# Shaping a nanobody against a bacterial phosphatase

The target is a tyrosine-protein phosphatase from Bacillales, possibly a single domain of it.

Target sequence: MIDIHCHILPGIDDGAKNIEDSLNMARAAVKQGIHTIIATPHHQNSKYLNPKEDILLKVSELNEAIQEENISITILPGQETRIYGEILEDYNNNEILPLNHSNYLFIELPSGHVPRYTQQLLYDIQLQGLIPIIVHPERNQEIIERPEILFQFVEKGALTQVTAASISGAFGKKIKEFSFQLIDASLTHFLASDAHNISNRNFKVVEAFDLVEKRYGVDTVDMFLENAEYLVSGKSVFKDIPTKVKRKKILGIF

Starting nanobody, numbered sequentially rather than by an antibody scheme: EVQLVESGGGLVQPGGSLRLSCAASGFKFSNYFMAWFRQAPGKEREGVSGIQPAVSTTYYADSVKGRFTISSDNAKNTVYLQMNSLRPEDTAVYYCARFLNVDGWFTASGSVRYWGKGTLVTVSS

Here is the predicted structure of the unmutated complex.
Amino acid sequence: MIDIHCHILPGIDDGAKNIEDSLNMARAAVKQGIHTIIATPHHQNSKYLNPKEDILLKVSELNEAIQEENISITILPGQETRIYGEILEDYNNNEILPLNHSNYLFIELPSGHVPRYTQQLLYDIQLQGLIPIIVHPERNQEIIERPEILFQFVEKGALTQVTAASISGAFGKKIKEFSFQLIDASLTHFLASDAHNISNRNFKVVEAFDLVEKRYGVDTVDMFLENAEYLVSGKSVFKDIPTKVKRKKILGIF
Amino acid sequence: EVQLVESGGGLVQPGGSLRLSCAASGFKFSNYFMAWFRQAPGKEREGVSGIQPAVSTTYYADSVKGRFTISSDNAKNTVYLQMNSLRPEDTAVYYCARFLNVDGWFTASGSVRYWGKGTLVTVSS
């Protein structure tokens, strides 16, 4: 498997604290059947500033340590950028890093709301030839309350990534149910760990994919697995026509 | 539909060789971890060998290391088990299985969703 969302770089964000934590995360990923990780440290989230050049250096150093420890995994460069108005300016100044140097760009929304400029910025990103991926939309309170916002973004060409821990139920039943509603509506295109450690924010990808296979069958699992491969190769991913979410309704009320 | 079809079993003398095949269909073969299990009469299924076809990473039970070789042909969606220096204790029904996780393959587990029908290997004089 390829995991496209992981905080494995040592000492750079709220993920791995040091190189030993990074190596333990790499070993845990191998056990989950992950052979490739895109490292996606936080960038521009009020606490962390991790521009492209710093990420590339940390990825190179971690891969050297992984080889020295004979761990059967490869780390690819990426970035989890918090949305802000100057993303495209900073992209053109070589500070923003699409996943594995592809055209796929991770965009993190604030947890409590969706900034009003988001639709315009997603459009402008696409005009530059980039493909925006909204990460963990199931963990955004405004999207949970008003899922039509996400439908409009996806209808206009954005992709999304759902978190394995959301599907497995580690963030509670409400987020788990909403994650399945996003899959039902074809509003999510990637499943990734967003792992930060080997304890309370671990990988959970096997557990999540087992639940996806039980509920939707193997074709949905293969869609998520192949989309991660297509992303790494810079190829177009599979996306179905999105529909509106059938939110938490009592039958016959809405 | 997911299918796993084993073949290549038979009767062989101690010290002999056999090559097992597992033809996979109905899923993207290279995205998974593929494993061979075996079950001797009156025993539980045990993991024998596993492979990640996408990266050709291989795993072996200690009892078969140096005697058995797992490989894959990703174009044919097929896993092979080359069994050399066969012993009477290698007598079992051999099963192909599909996993995602690497660490679960050493034990016969209730989490295995798809099994083949198996192929019998008999090592006897």

All structures and effects described here come from computer predictions, with nothing measured in a lab.

## The loops facing the target's Lys31, Leu225 and His35

What does p.Val102Tyr do in the binder's CDR3, where valine rests against the target's Lys31 and hydrogen-bonds with it backbone to backbone? Computed binding goes down. Tyrosine only grazes Lys31, and although new hydrogen bonds form elsewhere, the binder's Asp103 and Tyr32 lose packing contacts. The bulky ring probably shifts the loop, and valine stays.

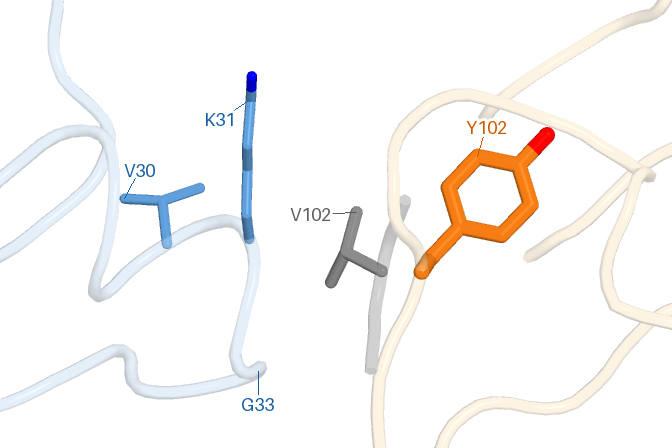
The site of p.Val102Tyr beside Val30, Lys31 and Gly33, with the old side chain gray, the new one orange and target residues blue. In every panel, a dashed line is a polar contact in that particular model; the text goes by what most predictions agree on, which may be fewer bonds.

How does p.Tyr32Thr fare in CDR1, where tyrosine hydrogen-bonds to the target's Asp222 and leans on Leu225? The predicted loss is large. No reliable binding arrangement emerges, perhaps because threonine is too short to reach either partner.

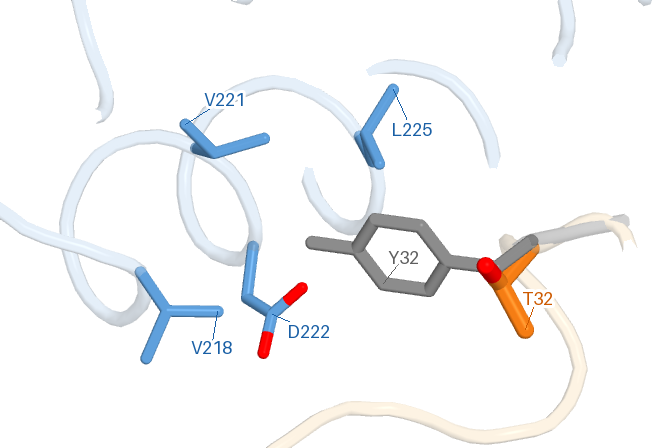
The p.Tyr32Thr variant overlaid on the parent's pose, near target Val218, Val221, Asp222 and Leu225.

What happens with p.Asn31Leu and p.Phe99Leu together? The binder's Asn31 touches the target's Leu225, while Phe99 has no consistent partner. This variant ranks higher and becomes the parent. Leu31 spreads across target Leu225, Glu226 and Glu229, and binder Tyr32 adds contact with Val221, while Leu99 stays off the interface. Leucine plausibly suits the greasy surface of Leu225 and the glutamates' carbon stems, though either mutation could contribute.

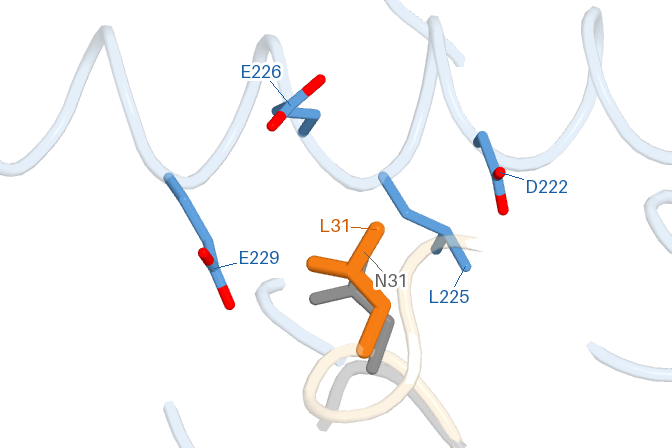
The site of p.Asn31Leu, with target Asp222, Leu225, Glu226 and Glu229.

What about p.Ala54Ser in CDR2, where alanine brushes the target's His35 and Glu229? The ranking is essentially unchanged, so the parent stands. Serine hydrogen-bonds to His35, but that may only repay the cost of taking water away from both groups.

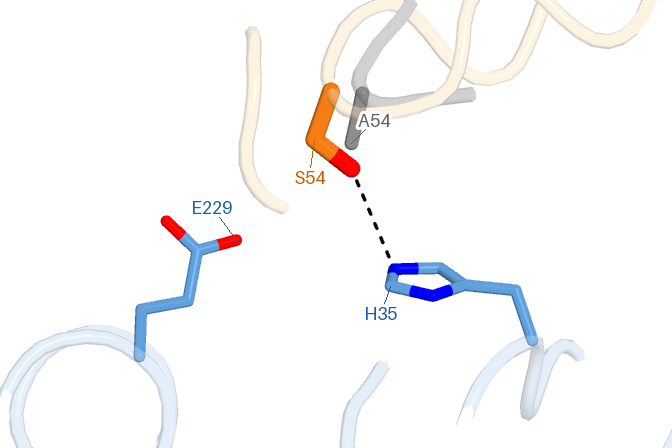
The site of p.Ala54Ser, with target His35 and Glu229.

## The helices from Val206 to Glu229

How does the complex respond to p.Leu100Pro, at a CDR3 leucine nestled against the target's Val206 and Phe209? The mutation is predicted to destabilize it severely. Proline keeps just a faint touch on Val206. It likely leaves the hydrophobic patch uncovered and may also distort the loop.

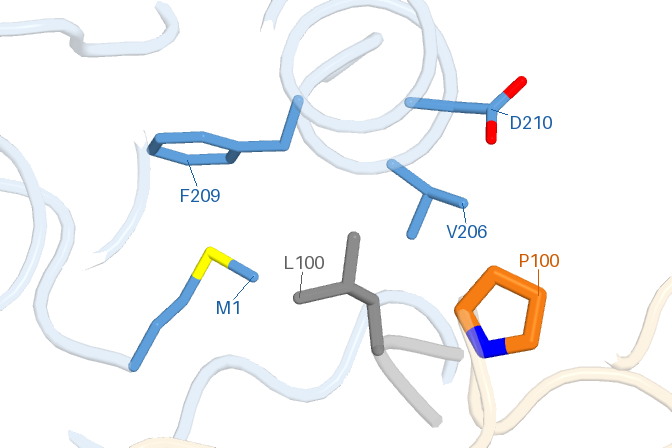
The site of p.Leu100Pro, with target Met1, Val206, Phe209 and Asp210.

What comes of combining p.Gly26Ser, p.Leu31Met, p.Ala54Asp and p.Arg113Gly? In the parent, Gly26 skims target Val218 and Asp219, Leu31 covers the Leu225 patch, Ala54 brushes His35 and Glu229, and Arg113 forms salt bridges with Asp210 and Glu213. Computed binding drops sharply, and the binder cannot be placed with confidence. Losing the arginine is one suspect and putting aspartate near Glu229 is another, but their effects cannot be separated.

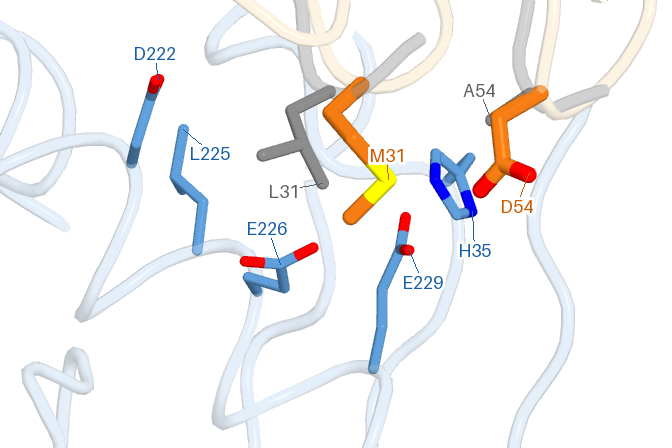
The sites of p.Leu31Met and p.Ala54Asp, overlaid on the parent's pose, with target His35, Asp222, Leu225, Glu226 and Glu229.

Where do p.Tyr32Trp and p.Tyr114Arg lead? Tyr32 sits against target Val221, Asp222 and Leu225, and Tyr114 both touches and hydrogen-bonds to Glu213. The pair ranks far lower. Trp32 keeps a hydrogen bond to Asp222, but Arg114 finds no lasting partner, and binder Lys28 loses its salt bridge to Glu226. Either the larger ring or the missing Tyr114 could be responsible.

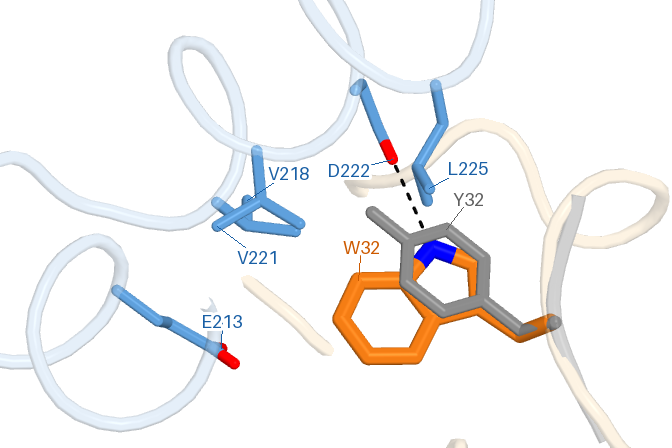
The site of p.Tyr32Trp, with target Glu213, Val218, Val221, Asp222 and Leu225.

What is the effect of p.Phe27Met, at a CDR1 residue that only grazes the target's Val218 and Asp222? It brings a predicted gain and is carried forward. Methionine makes the same faint contacts, so the interface offers no clear explanation.

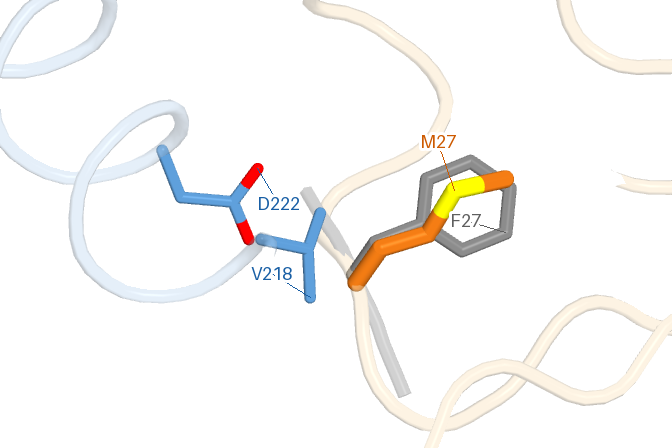
The site of p.Phe27Met, with target Val218 and Asp222.

## CDR1 and the acidic patch at Asp210 and Glu213

How does p.Arg113Gln play out? The binder's arginine pairs with target Asp210 and Glu213 and hydrogen-bonds to the Asp210 backbone, though it also lies near the like-charged Lys214. Computed binding falls. Glutamine hardly reaches the acids, suggesting that the salt bridges outweigh any repulsion from Lys214.

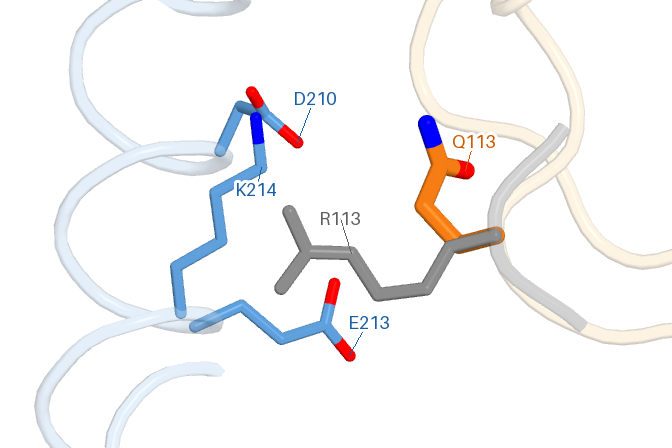
The site of p.Arg113Gln, with target Asp210, Glu213 and Lys214.

What follows from p.Leu31Asn with p.Asn101Phe? Leu31 now contacts target Asp222, Leu225, Glu226 and Glu229, while Asn101 lies against Gln32 and Val206. The result is a predicted loss. Asn31 retains only Leu225 and Phe101 only Val206, and binder Leu100, Arg113 and Tyr114 each give up an interaction. This fits a preference for leucine at 31, although phenylalanine may also disturb CDR3.

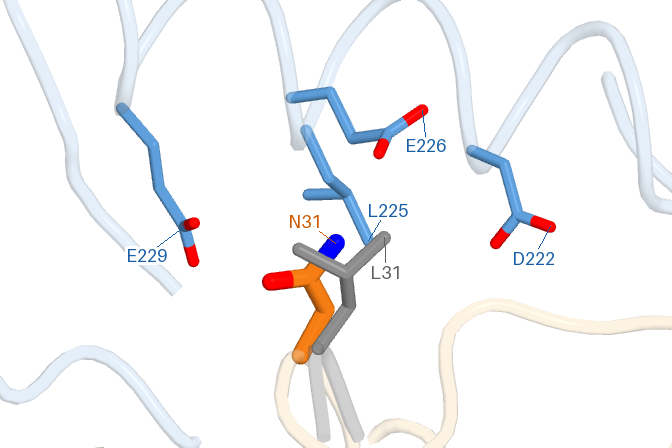
The site of p.Leu31Asn, with target Asp222, Leu225, Glu226 and Glu229.

How do p.Leu31Gly, p.Asn101Pro, p.Arg113Ile and p.Tyr114Trp work together? The outgoing residues meet the target at the Leu225 patch, at Gln32 and Val206, at Asp210 and Glu213, and at Glu213, respectively. The set is predicted to destabilize the complex greatly, and no dependable structure for it emerges. Removing both the leucine's packing and the arginine's charge is a plausible cause.

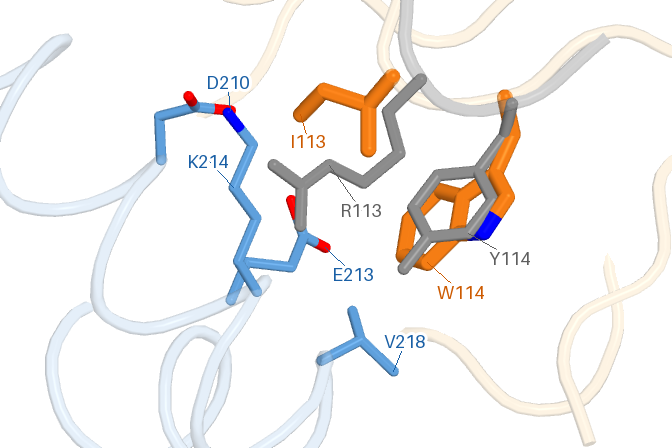
The sites of p.Arg113Ile and p.Tyr114Trp, overlaid on the parent's pose, with target Asp210, Glu213, Lys214 and Val218.

And p.Met27Ile, p.Leu31Ile, p.Val102Asn and p.Arg113Leu? On the target, Met27 skims Val218 and Asp222, Leu31 covers Leu225, Val102 bonds to the Lys31 backbone, and Arg113 holds the acidic pair. This variant ranks much lower, and its placement is uncertain. Leucine cannot supply the salt bridges at 113, but the other mutations may matter too.

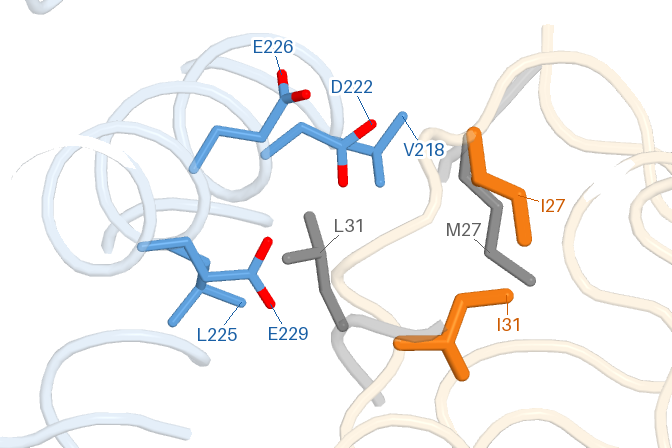
The sites of p.Leu31Ile and p.Met27Ile, overlaid on the parent's pose, with target Val218, Asp222, Leu225, Glu226 and Glu229.

What do p.Met27Asn and p.Tyr114Trp bring, given methionine's light touch on target Val218 and Asp222 and tyrosine's hydrogen bond to Glu213? Computed binding goes down steeply. Trp114 preserves both the bond and the packing, Asn27 drifts out of contact, and binder Leu100 lets go of Asp210. These modest changes hardly explain the drop, though a polar residue at 27 might unsettle CDR1.

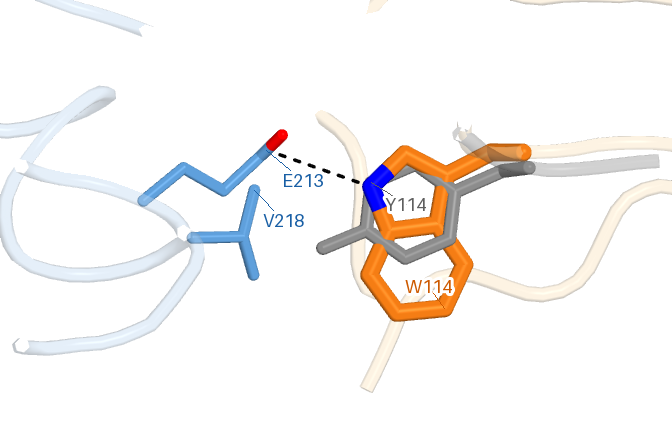
The site of p.Tyr114Trp, with target Glu213 and Val218.

## CDR3 along the target's Lys31

How do p.Val102Trp and p.Tyr114His fare, replacing the backbone partner of target Lys31 and the ring against Glu213? They rank lower than the parent. His114 keeps the hydrogen bond without the packing, and Trp102 makes no lasting contact. Binder Asn101 gains a bond to the Lys31 backbone, but Asp103 loses its own, and Arg113 loses its Glu213 salt bridge. As with tyrosine, a large ring at 102 may displace the loop, although His114 could share the blame.

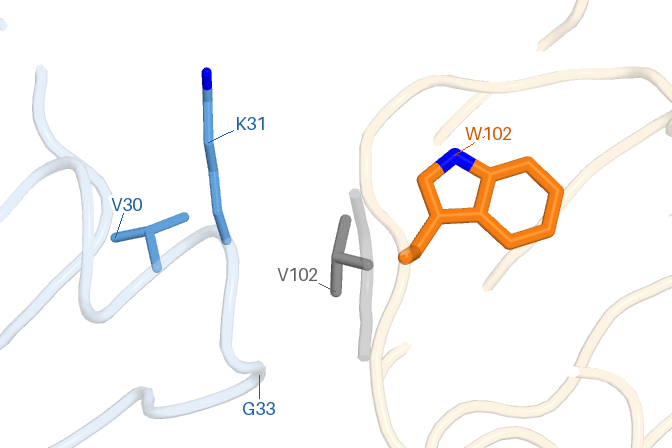
The site of p.Val102Trp, with target Val30, Lys31 and Gly33.

What results from p.Ser56Gly, p.Asn101Gly, p.Asp103Glu and p.Phe106Tyr? Ser56 and Phe106 have no regular target partners, Asn101 meets Gln32 and Val206, and Asp103 rests on Lys31 with a backbone hydrogen bond. The combination is predicted to stabilize the complex and becomes the parent. Glu103 keeps the same interactions, Gly101 lightly skims target Lys31 to Gly33 and Val206, and positions 56 and 106 remain out of contact. Binder Leu100 loses its packing with Val206. Glycine may let the loop settle more comfortably, but the contacts do not account for the gain or single out a mutation.

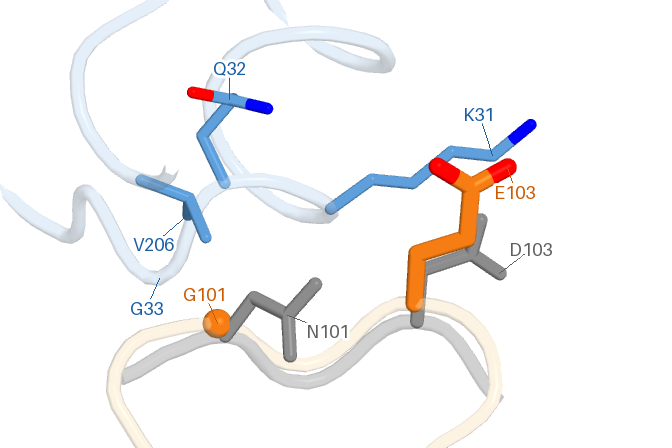
The sites of p.Asn101Gly and p.Asp103Glu, with target Lys31, Gln32, Gly33 and Val206.

## What this target wants

That variant is the best overall, ranking far above the start with a confidently predicted interface. It carries p.Phe27Met, p.Asn31Leu, p.Ser56Gly, p.Phe99Leu, p.Asn101Gly, p.Asp103Glu and p.Phe106Tyr.

Final sequence: EVQLVESGGGLVQPGGSLRLSCAASGMKFSLYFMAWFRQAPGKEREGVSGIQPAVGTTYYADSVKGRFTISSDNAKNTVYLQMNSLRPEDTAVYYCARLLGVEGWYTASGSVRYWGKGTLVTVSS

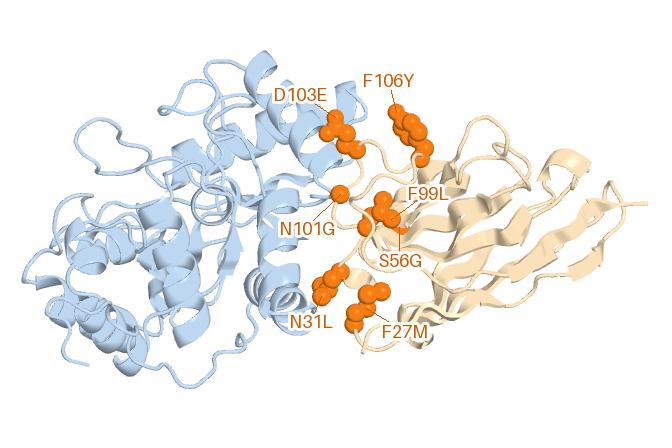
The final complex, with the target pale blue, the binder pale orange and side chains that differ from the start as orange spheres.

The predictions favor a binder that covers exposed hydrophobic spots and pairs with the acids beside them. In CDR1, that means leucine at 31 over the target's Leu225, tyrosine at 32 reaching Asp222, and lysine at 28 next to Glu226, with methionine preferred to phenylalanine at 27. In CDR3, it means leucine at 100 against target Phe209, arginine at 113 for Asp210 and Glu213, and Arg98 and Tyr114 also meeting Glu213. A compact valine at 102 and its neighbor at 103 hold the backbone of target Lys31, while CDR2 rests at Gly33 and His35.

The predictions argue against shortening the binder's Tyr32 to threonine, putting proline at 100, placing large rings at 102 or removing the charge at 113. Every variant that replaces Tyr114 also ranks lower, though always in the company of other mutations.